Mutating a nanobody against aminoglycoside 6-adenylyltransferase

The target was aminoglycoside 6-adenylyltransferase from the Terrabacteria group, possibly a single domain of it: MRSEQEMLELIVHTAKDNDHIRAAMINGSRVNPNAQRDIFQDFDIIYFVTDIDSFTNDHTWIERFGEIMILQMPEAMGDPPATNDGHFAYLMQFMDGNRIDLTLFSLAKLSEF

The starting nanobody, numbered sequentially along the chain like the target, was: DVQLVESGGGSVQAGGSLRLSCAASGRTFDIITMAWFRQAPGKEREFVVAIVTFFGVTSYADSVKGRFTISVDNAKDTVYLQMNSLKPEDTAVYYCAADRWDFPPHTKTYYWGLGTQVTVSS

Co-folded model of the target and the binder:
Amino acid sequence: MRSEQEMLELIVHTAKDNDHIRAAMINGSRVNPNAQRDIFQDFDIIYFVTDIDSFTNDHTWIERFGEIMILQMPEAMGDPPATNDGHFAYLMQFMDGNRIDLTLFSLAKLSEF
Amino acid sequence: DVQLVESGGGSVQAGGSLRLSCAASGRTFDIITMAWFRQAPGKEREFVVAIVTFFGVTSYADSVKGRFTISVDNAKDTVYLQMNSLKPEDTAVYYCAADRWDFPPHTKTYYWGLGTQVTVSS
Repeated sequence: MRSEQEMLELIVHTAKDNDHIRAAMINGSRVNPNAQRDIFQDFDIIYFVTDIDSFTNDHTWIERFGEIMILQMPEAMGDPPATNDGHFAYLMQFMDGNRIDLTLFSLAKLSEF
Repeated sequence: DVQLVESGGGSVQAGGSLRLSCAASGRTFDIITMAWFRQAPGKEREFVVAIVTFFGVTSYADSVKGRFTISVDNAKDTVYLQMNSLKPEDTAVYYCAADRWDFPPHTKTYYWGLGTQVTVSS
């Protein structure tokens, strides 16, 4: 099971490696200091991106985060699928027990509330 | 669980200035974007400006670029709209809006203020 530090370094490095990712925001269930630590590590991430389509036209880029056991993409799985809403989520459960819930947030769509 | 209260509207002559405020209260730490919209009589509501609160990234409508400036005071959960060189076509009700993200289940909720009137006389 990858450590918290290894996961955070991967998340930050991925953002720095891609010019379409302009900023990253990291939230997690572990922010409650009085709670018993969960043995599963959950990472809630927002990448603020120039455009969503450069990521979603080919989903294989997420494989760099690790070996995925379960993938959910709520915007692609709806009826009708949500498109062009200025955000897109990859909810990833990895084989090592880590989770990343990643949202792409489009800076080009700030005008579209 | 989020409330937005606008203030600072009023009447001004063309060429004048106004400063609007929008104070957010409640569960504000999950707010990612705050924005101003406006609606003139008989027209659809239109986008004015947005800010990503933690990073200060902004987007302005072309009609207000160079005249309007958004800013945020994260300590007060308040955004400001400085409106300079006002024109009669800026006359509208100005609405503050915010998006709040829940993690999980990766949903967002939009909140709207009640609006504040801005009137610009020629």

All structures and changes in binding described here were computed, and none was measured.

Step 1 made I32L + T33V + F103W in the binder, and predicted affinity was higher. In CDR1, L32 kept target M25 and traded I46 and F48 for F105. T33 had touched only target F113, whereas valine, with a methyl replacing the hydroxyl, also reached F105 and L110. In CDR3, W103 retained target D44 and I46 and added M25 and I45. Broader nonpolar packing probably outweighed the loss of binder H106's hydrogen bond to target T103, though no single mutation could be credited. This became the baseline.

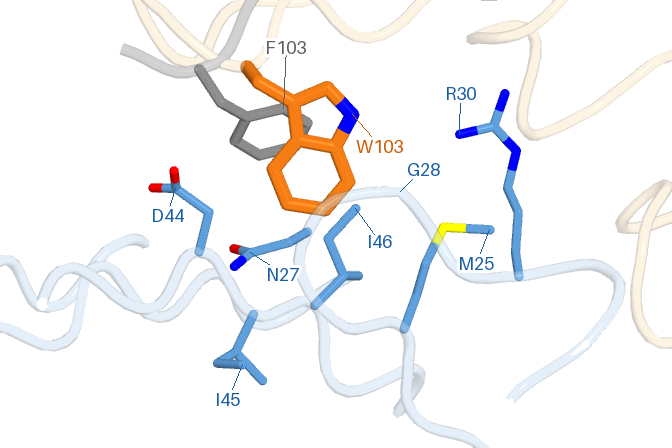
F103W near target M25, D44, I45 and I46, with the old side chain gray, the new one orange and target residues blue. Dashes in these pictures mark polar contacts in a single prediction; only those that persist from model to model count as bonds in the text.

Step 2, V33A + A97V, was predicted to destabilize the complex severely, leaving no reliable pose. V33 had lain against target F105, L110 and F113, and A97 in CDR3 against F113. Shrinking one may have opened a gap, or enlarging the other may have crowded the ring. The baseline stayed.

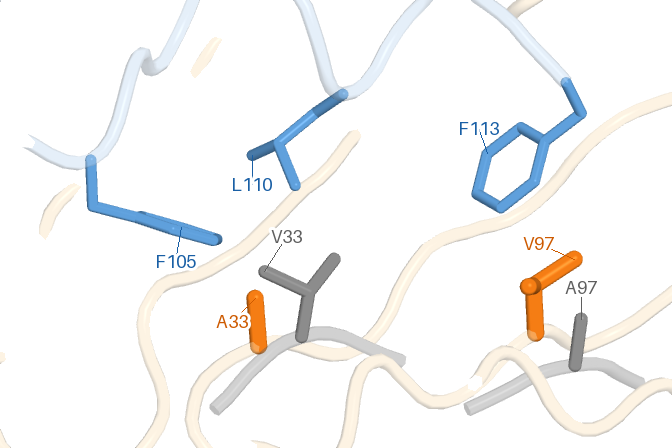
V33A + A97V with target F105, L110 and F113.

With L32S + W103D + Y110K in step 3, the binder was far less likely to bind, by the model, and could not be placed with confidence. L32 had covered target M25 and F105, W103 the patch around I46, and CDR3's Y110 had touched F113. Polar or charged replacements presumably suited those surfaces poorly, and aspartate could also have repelled target D44. None was kept.

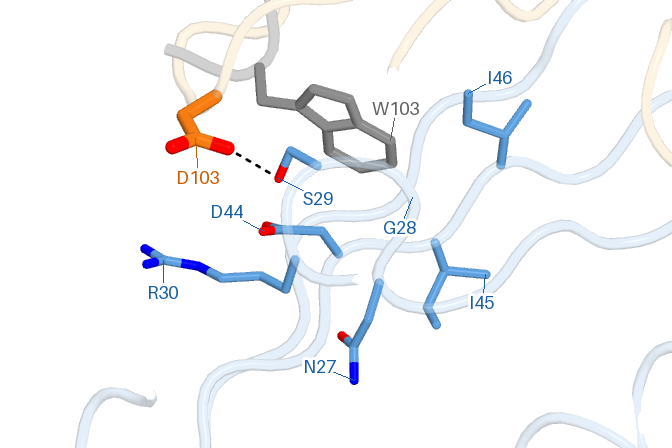
W103D with target N27, D44, I45 and I46.

Step 4 tried F29W + K108A, and predicted binding was sharply reduced. F29 in CDR1 had only grazed target R30, while K108 in CDR3 had rested on target H87 and F105. Alanine lacks the long chain that lets lysine lie along rings, but the larger tryptophan might equally have disturbed CDR1. No dependable pose emerged, and both were dropped.

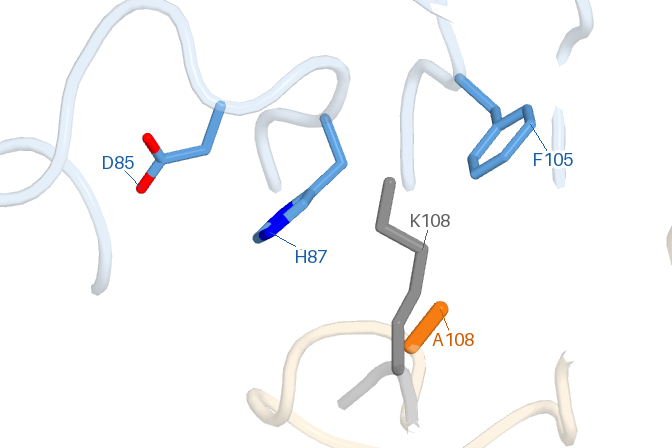
K108A with target D85, H87 and F105.

In step 5, A50L + A98F + D99Q made the modelled interaction much weaker, with no settled binding geometry. A50 in CDR2 had contacted target L110. In CDR3, D99 had touched target F113 and A98 had just brushed it. Two large side chains in place of alanines may have been too much to accommodate, so this said little about glutamine. The baseline held.

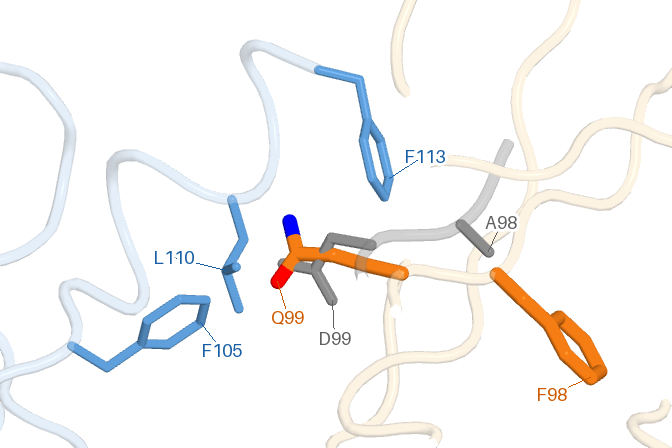
D99Q and A98F with target F105, L110 and F113.

Step 6 was V52I in CDR2, and predicted affinity was lower. Isoleucine kept valine's contacts with target F48 and L110 and added L107. However, binder W101, W103 and K108 lost target I46, I45 and F105, respectively. One extra carbon seemed to have shifted the fit at CDR3's expense, so valine stayed.

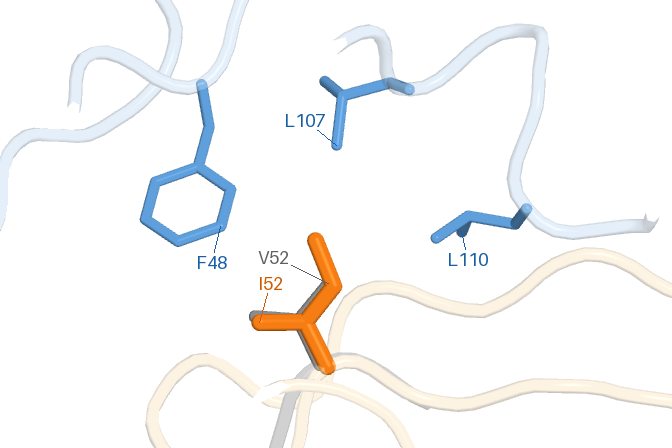
V52I with target F48, L107 and L110.

L32M, in step 7, was predicted to destabilize the complex. Leucine had touched target M25 and F105, but methionine held only M25, and binder W101 and K108 again slipped off target I46 and F105. Branched leucine probably filled this space better than a flexible, unbranched chain, and it was retained.

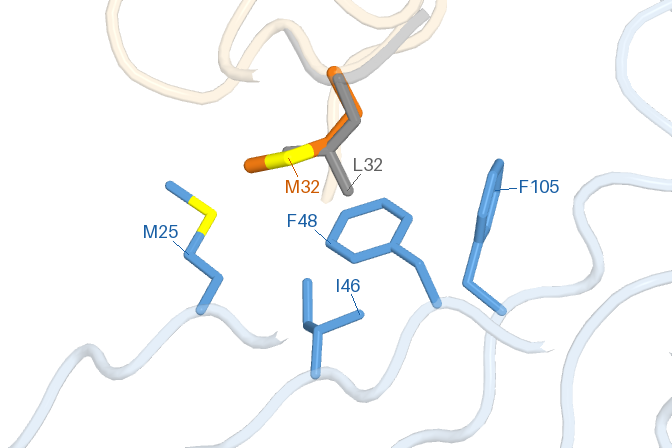
L32M with target M25, I46, F48 and F105.

Step 8 introduced D99L, and predicted binding was improved. Aspartate had touched target F113 alone, while leucine packed against both F105 and F113. Binder K108 also gained a hydrogen bond to the backbone of target D85. Burying a carboxylate beside nonpolar rings is costly, which plausibly explained the preference for a hydrocarbon of similar size. L99 joined the baseline.

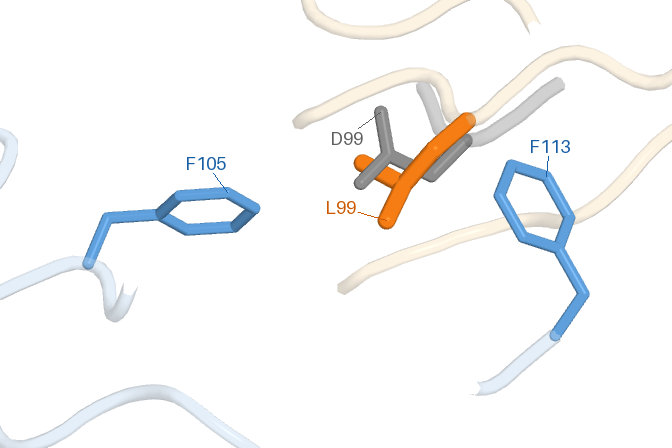
D99L with target F105 and F113.

After L99K + Y110W in step 9, the modelled interaction got far weaker and the pose became uncertain. L99 had spanned target F105 and F113, and binder Y110 had also leaned on F113. Lysine put a charge back at position 99 and tryptophan added bulk, so either could have upset the packing around that ring. Neither was adopted.

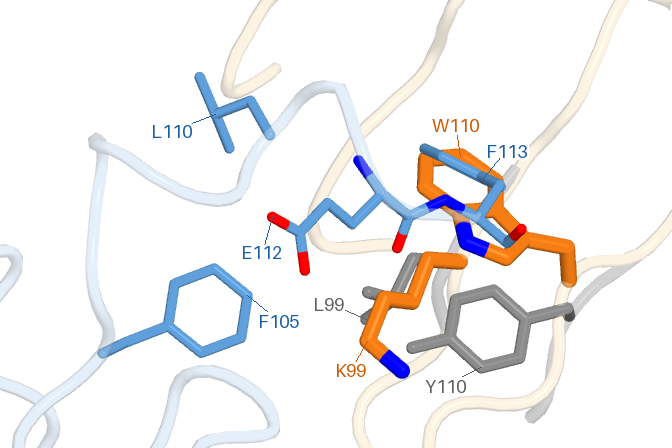
L99K + Y110W, laid onto the earlier design's pose, with target F105, L110, E112 and F113.

Step 10 combined L32F + V52T + F54A, which left the binder much less likely to bind, by the model, and without a trustworthy pose. In the current baseline, L32 had touched target M25 and F48, V52 had touched F48 and L110, and CDR2's F54 had touched M25. Added bulk, a new hydroxyl and a missing ring all affected one hydrophobic patch, and their effects could not be separated. The baseline was unchanged.

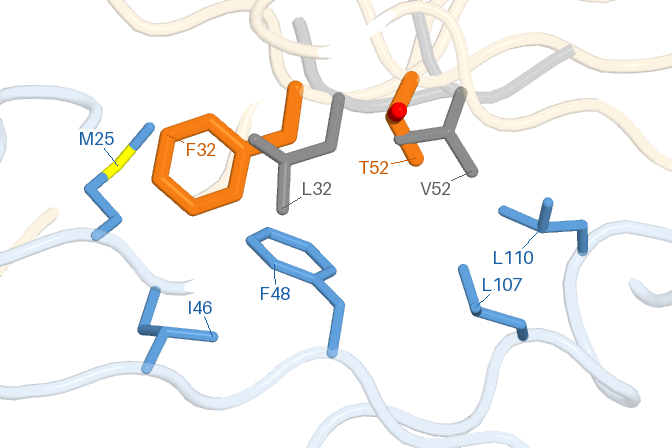
L32F and V52T with target M25, I46, F48, L107 and L110.

Step 11 made A35T in CDR1, and predicted affinity was much lower. Threonine touched target F113 just as alanine had, while binder H106 lost a hydrogen bond it had been making to target D44. The contacts hardly explained so large a drop, though a branched, polar side chain may have fitted badly against the ring. Alanine stayed.

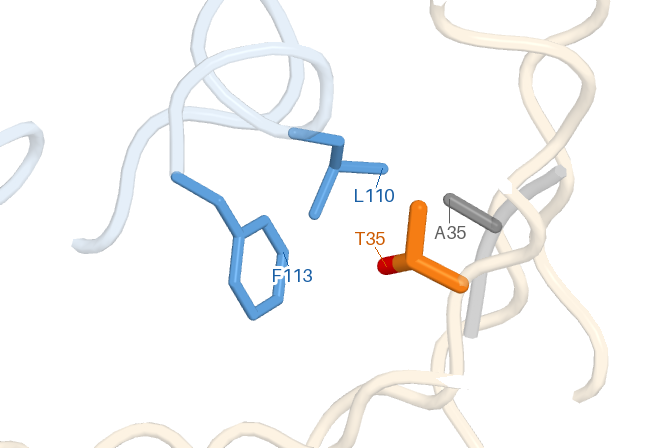
A35T with target L110 and F113.

Step 12, L32M + V57Q + W101S, greatly reduced predicted binding and gave no convincing pose. L32 had contacted target M25 and F48, V57 in CDR2 had contacted L107, and W101 in CDR3 had covered I46, H87 and T103. L32M had already cost something alone, and the two polar replacements probably removed further packing. All were discarded.

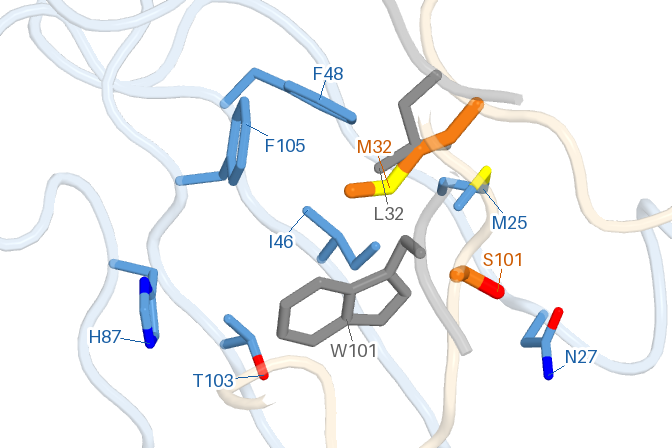
L32M and W101S with target M25, I46, F48, H87 and T103.

With W101F in step 13, the modelled interaction got weaker. Phenylalanine still reached target I46, H87 and T103, and binder L32 and H106 even picked up contacts. But binder W103 lost target I45, and H106 lost its hydrogen bond to target D44. The larger indole may have supported the neighbouring CDR3 residues better, and W101 remained.

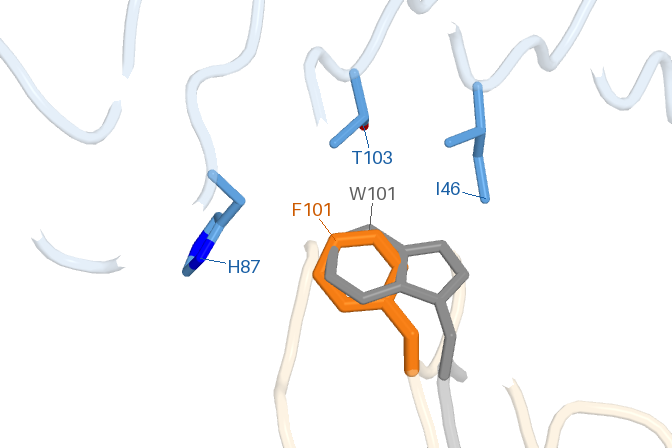
W101F with target I46, H87 and T103.

Step 14 paired F54A + V57I and was predicted to stabilize the complex. A54 scarcely reached target M25, where phenylalanine had packed, and I57 kept valine's contact with target L107. Binder L32 gained target I46, and K108 gained a hydrogen bond to target H87. The ring at 54 was thus dispensable in this setting, although the gain could have come from either mutation. Both entered the baseline.

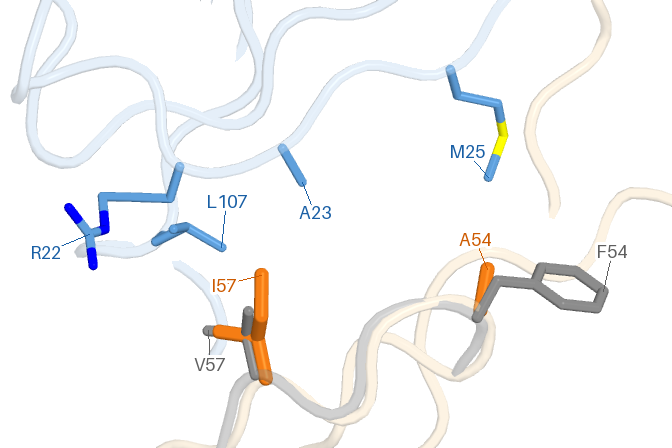
V57I and F54A with target A23, M25 and L107.

For L99Y in step 15, predicted affinity was lower. Tyrosine contacted target F105 and F113 as leucine had, but binder K108 lost its hydrogen bond to target H87. The larger, rigid ring with its hydroxyl may have fitted less comfortably, though the contacts did not settle the cause. Leucine was kept.

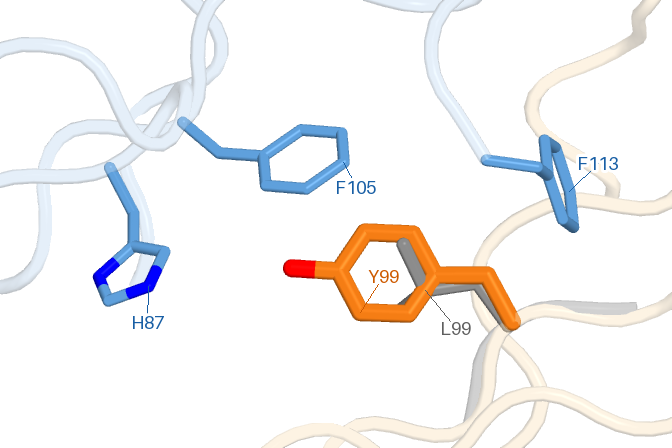
L99Y with target H87, F105 and F113.

Step 16, V33L + A35V + A98L, was predicted to destabilize the complex strongly. L33 retained target F105, L110 and F113, and V35 retained F113, but L98 lost even alanine's faint contact with it. Binder W112 came off target F113, and K108 lost its bond to the target D85 backbone. All three mutations added nonpolar bulk, which suggested crowding. The baseline stood.

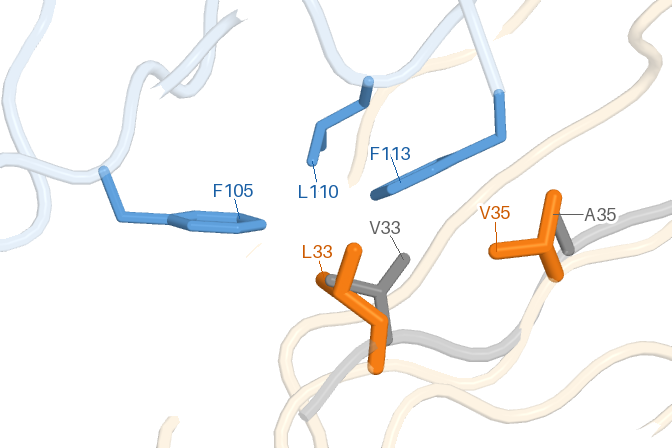
V33L and A35V with target F105, L110 and F113.

Step 17 made P105R in CDR3, and the binder was more likely to bind, by the model. Neither proline nor arginine touched the target consistently, and binder K108 lost its hydrogen bond to target H87, so the contacts did not explain the gain. A freer loop backbone or attraction to this acidic target could have contributed. R105 was carried forward.

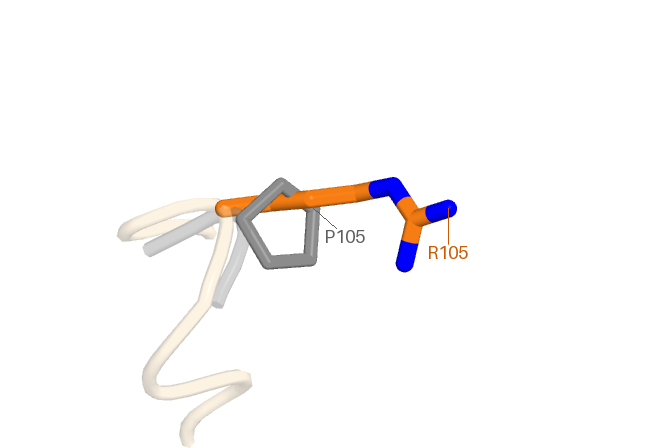
P105R, with no target residue close enough to be drawn.

In step 18, F55I + L99R + K108H reduced predicted binding substantially. In CDR2, I55 kept target A23 and F48 but lost M25. R99 kept target F113 and bonded to the K109 backbone, but gave up F105. H108 touched target F105 and bonded to H87 instead of the D85 backbone, while binder H106 lost its bond to target D44. The new hydrogen bonds apparently could not offset the losses, and the set was rejected.

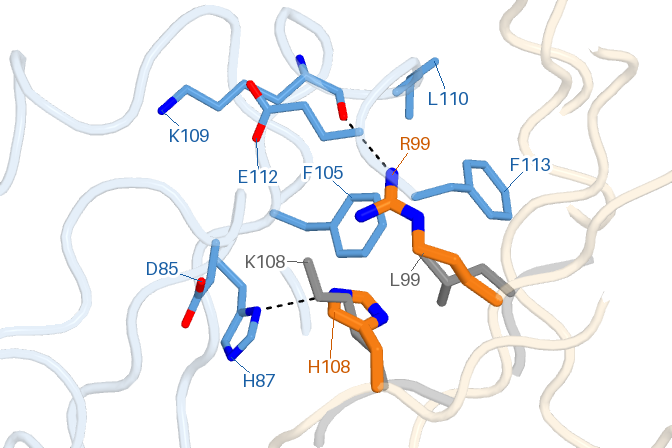
L99R and K108H with target D85, H87, F105, K109 and F113.

Step 19 was A50V, and the modelled interaction got weaker. Valine packed against target L110, which alanine by then only skimmed, and binder W101 gained target F105. However, binder V33 lost target F105 and S59 lost target L110. The larger side chain seemed to displace existing packing, so alanine stayed.

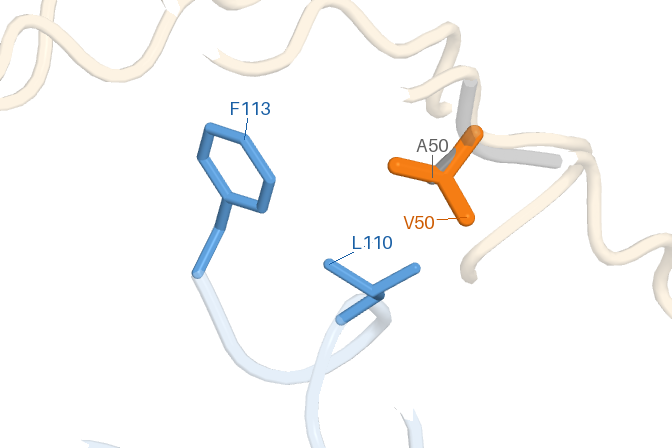
A50V with target L110 and F113.

The best design overall was the baseline from step 17, carrying I32L + T33V + F54A + V57I + D99L + F103W + P105R. Its predicted binding was far better than that of the starting nanobody, and its interface was modelled with confidence.

Its sequence was: DVQLVESGGGSVQAGGSLRLSCAASGRTFDILVMAWFRQAPGKEREFVVAIVTAFGITSYADSVKGRFTISVDNAKDTVYLQMNSLKPEDTAVYYCAALRWDWPRHTKTYYWGLGTQVTVSS

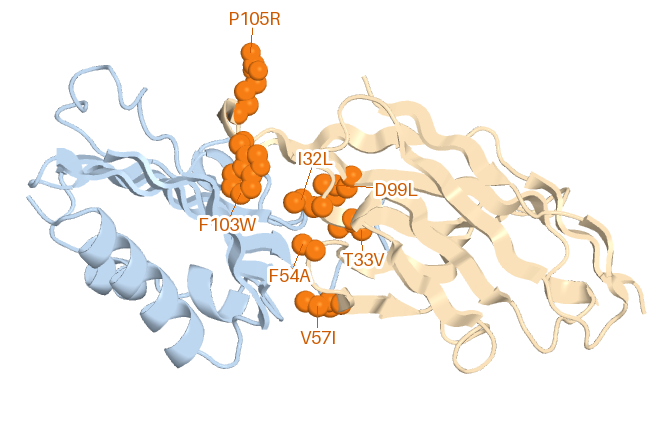
The whole final complex, with the target pale blue, the binder pale orange and side chains that differ from the start as orange spheres.

The predictions favored closely fitted nonpolar side chains over the target's hydrophobic face. Around target F105, L110 and F113, that meant binder V33 and L99, with alanines at 35, 50 and 97 and the aromatic rings of F37, Y110 and W112 against F113. Over target M25, I46, F48 and L107, it meant binder L32, V52, F55 and I57, with no need for a ring at 54. In CDR3, the model favored tryptophans at 101 and 103 lying across the target's strands, with H106 and K108 hydrogen bonding to target D44 and the D85 backbone. Arginine at binder position 105 was favored without any steady contact.

The things to avoid, by these predictions, were charge at binder position 99, extra bulk at 35, 50 or 52, methionine at 32 and a smaller ring at 101. Polar replacements of the packing residues also fared badly, though they were tested only in combinations. An added contact was not enough when it came at the cost of the fit elsewhere.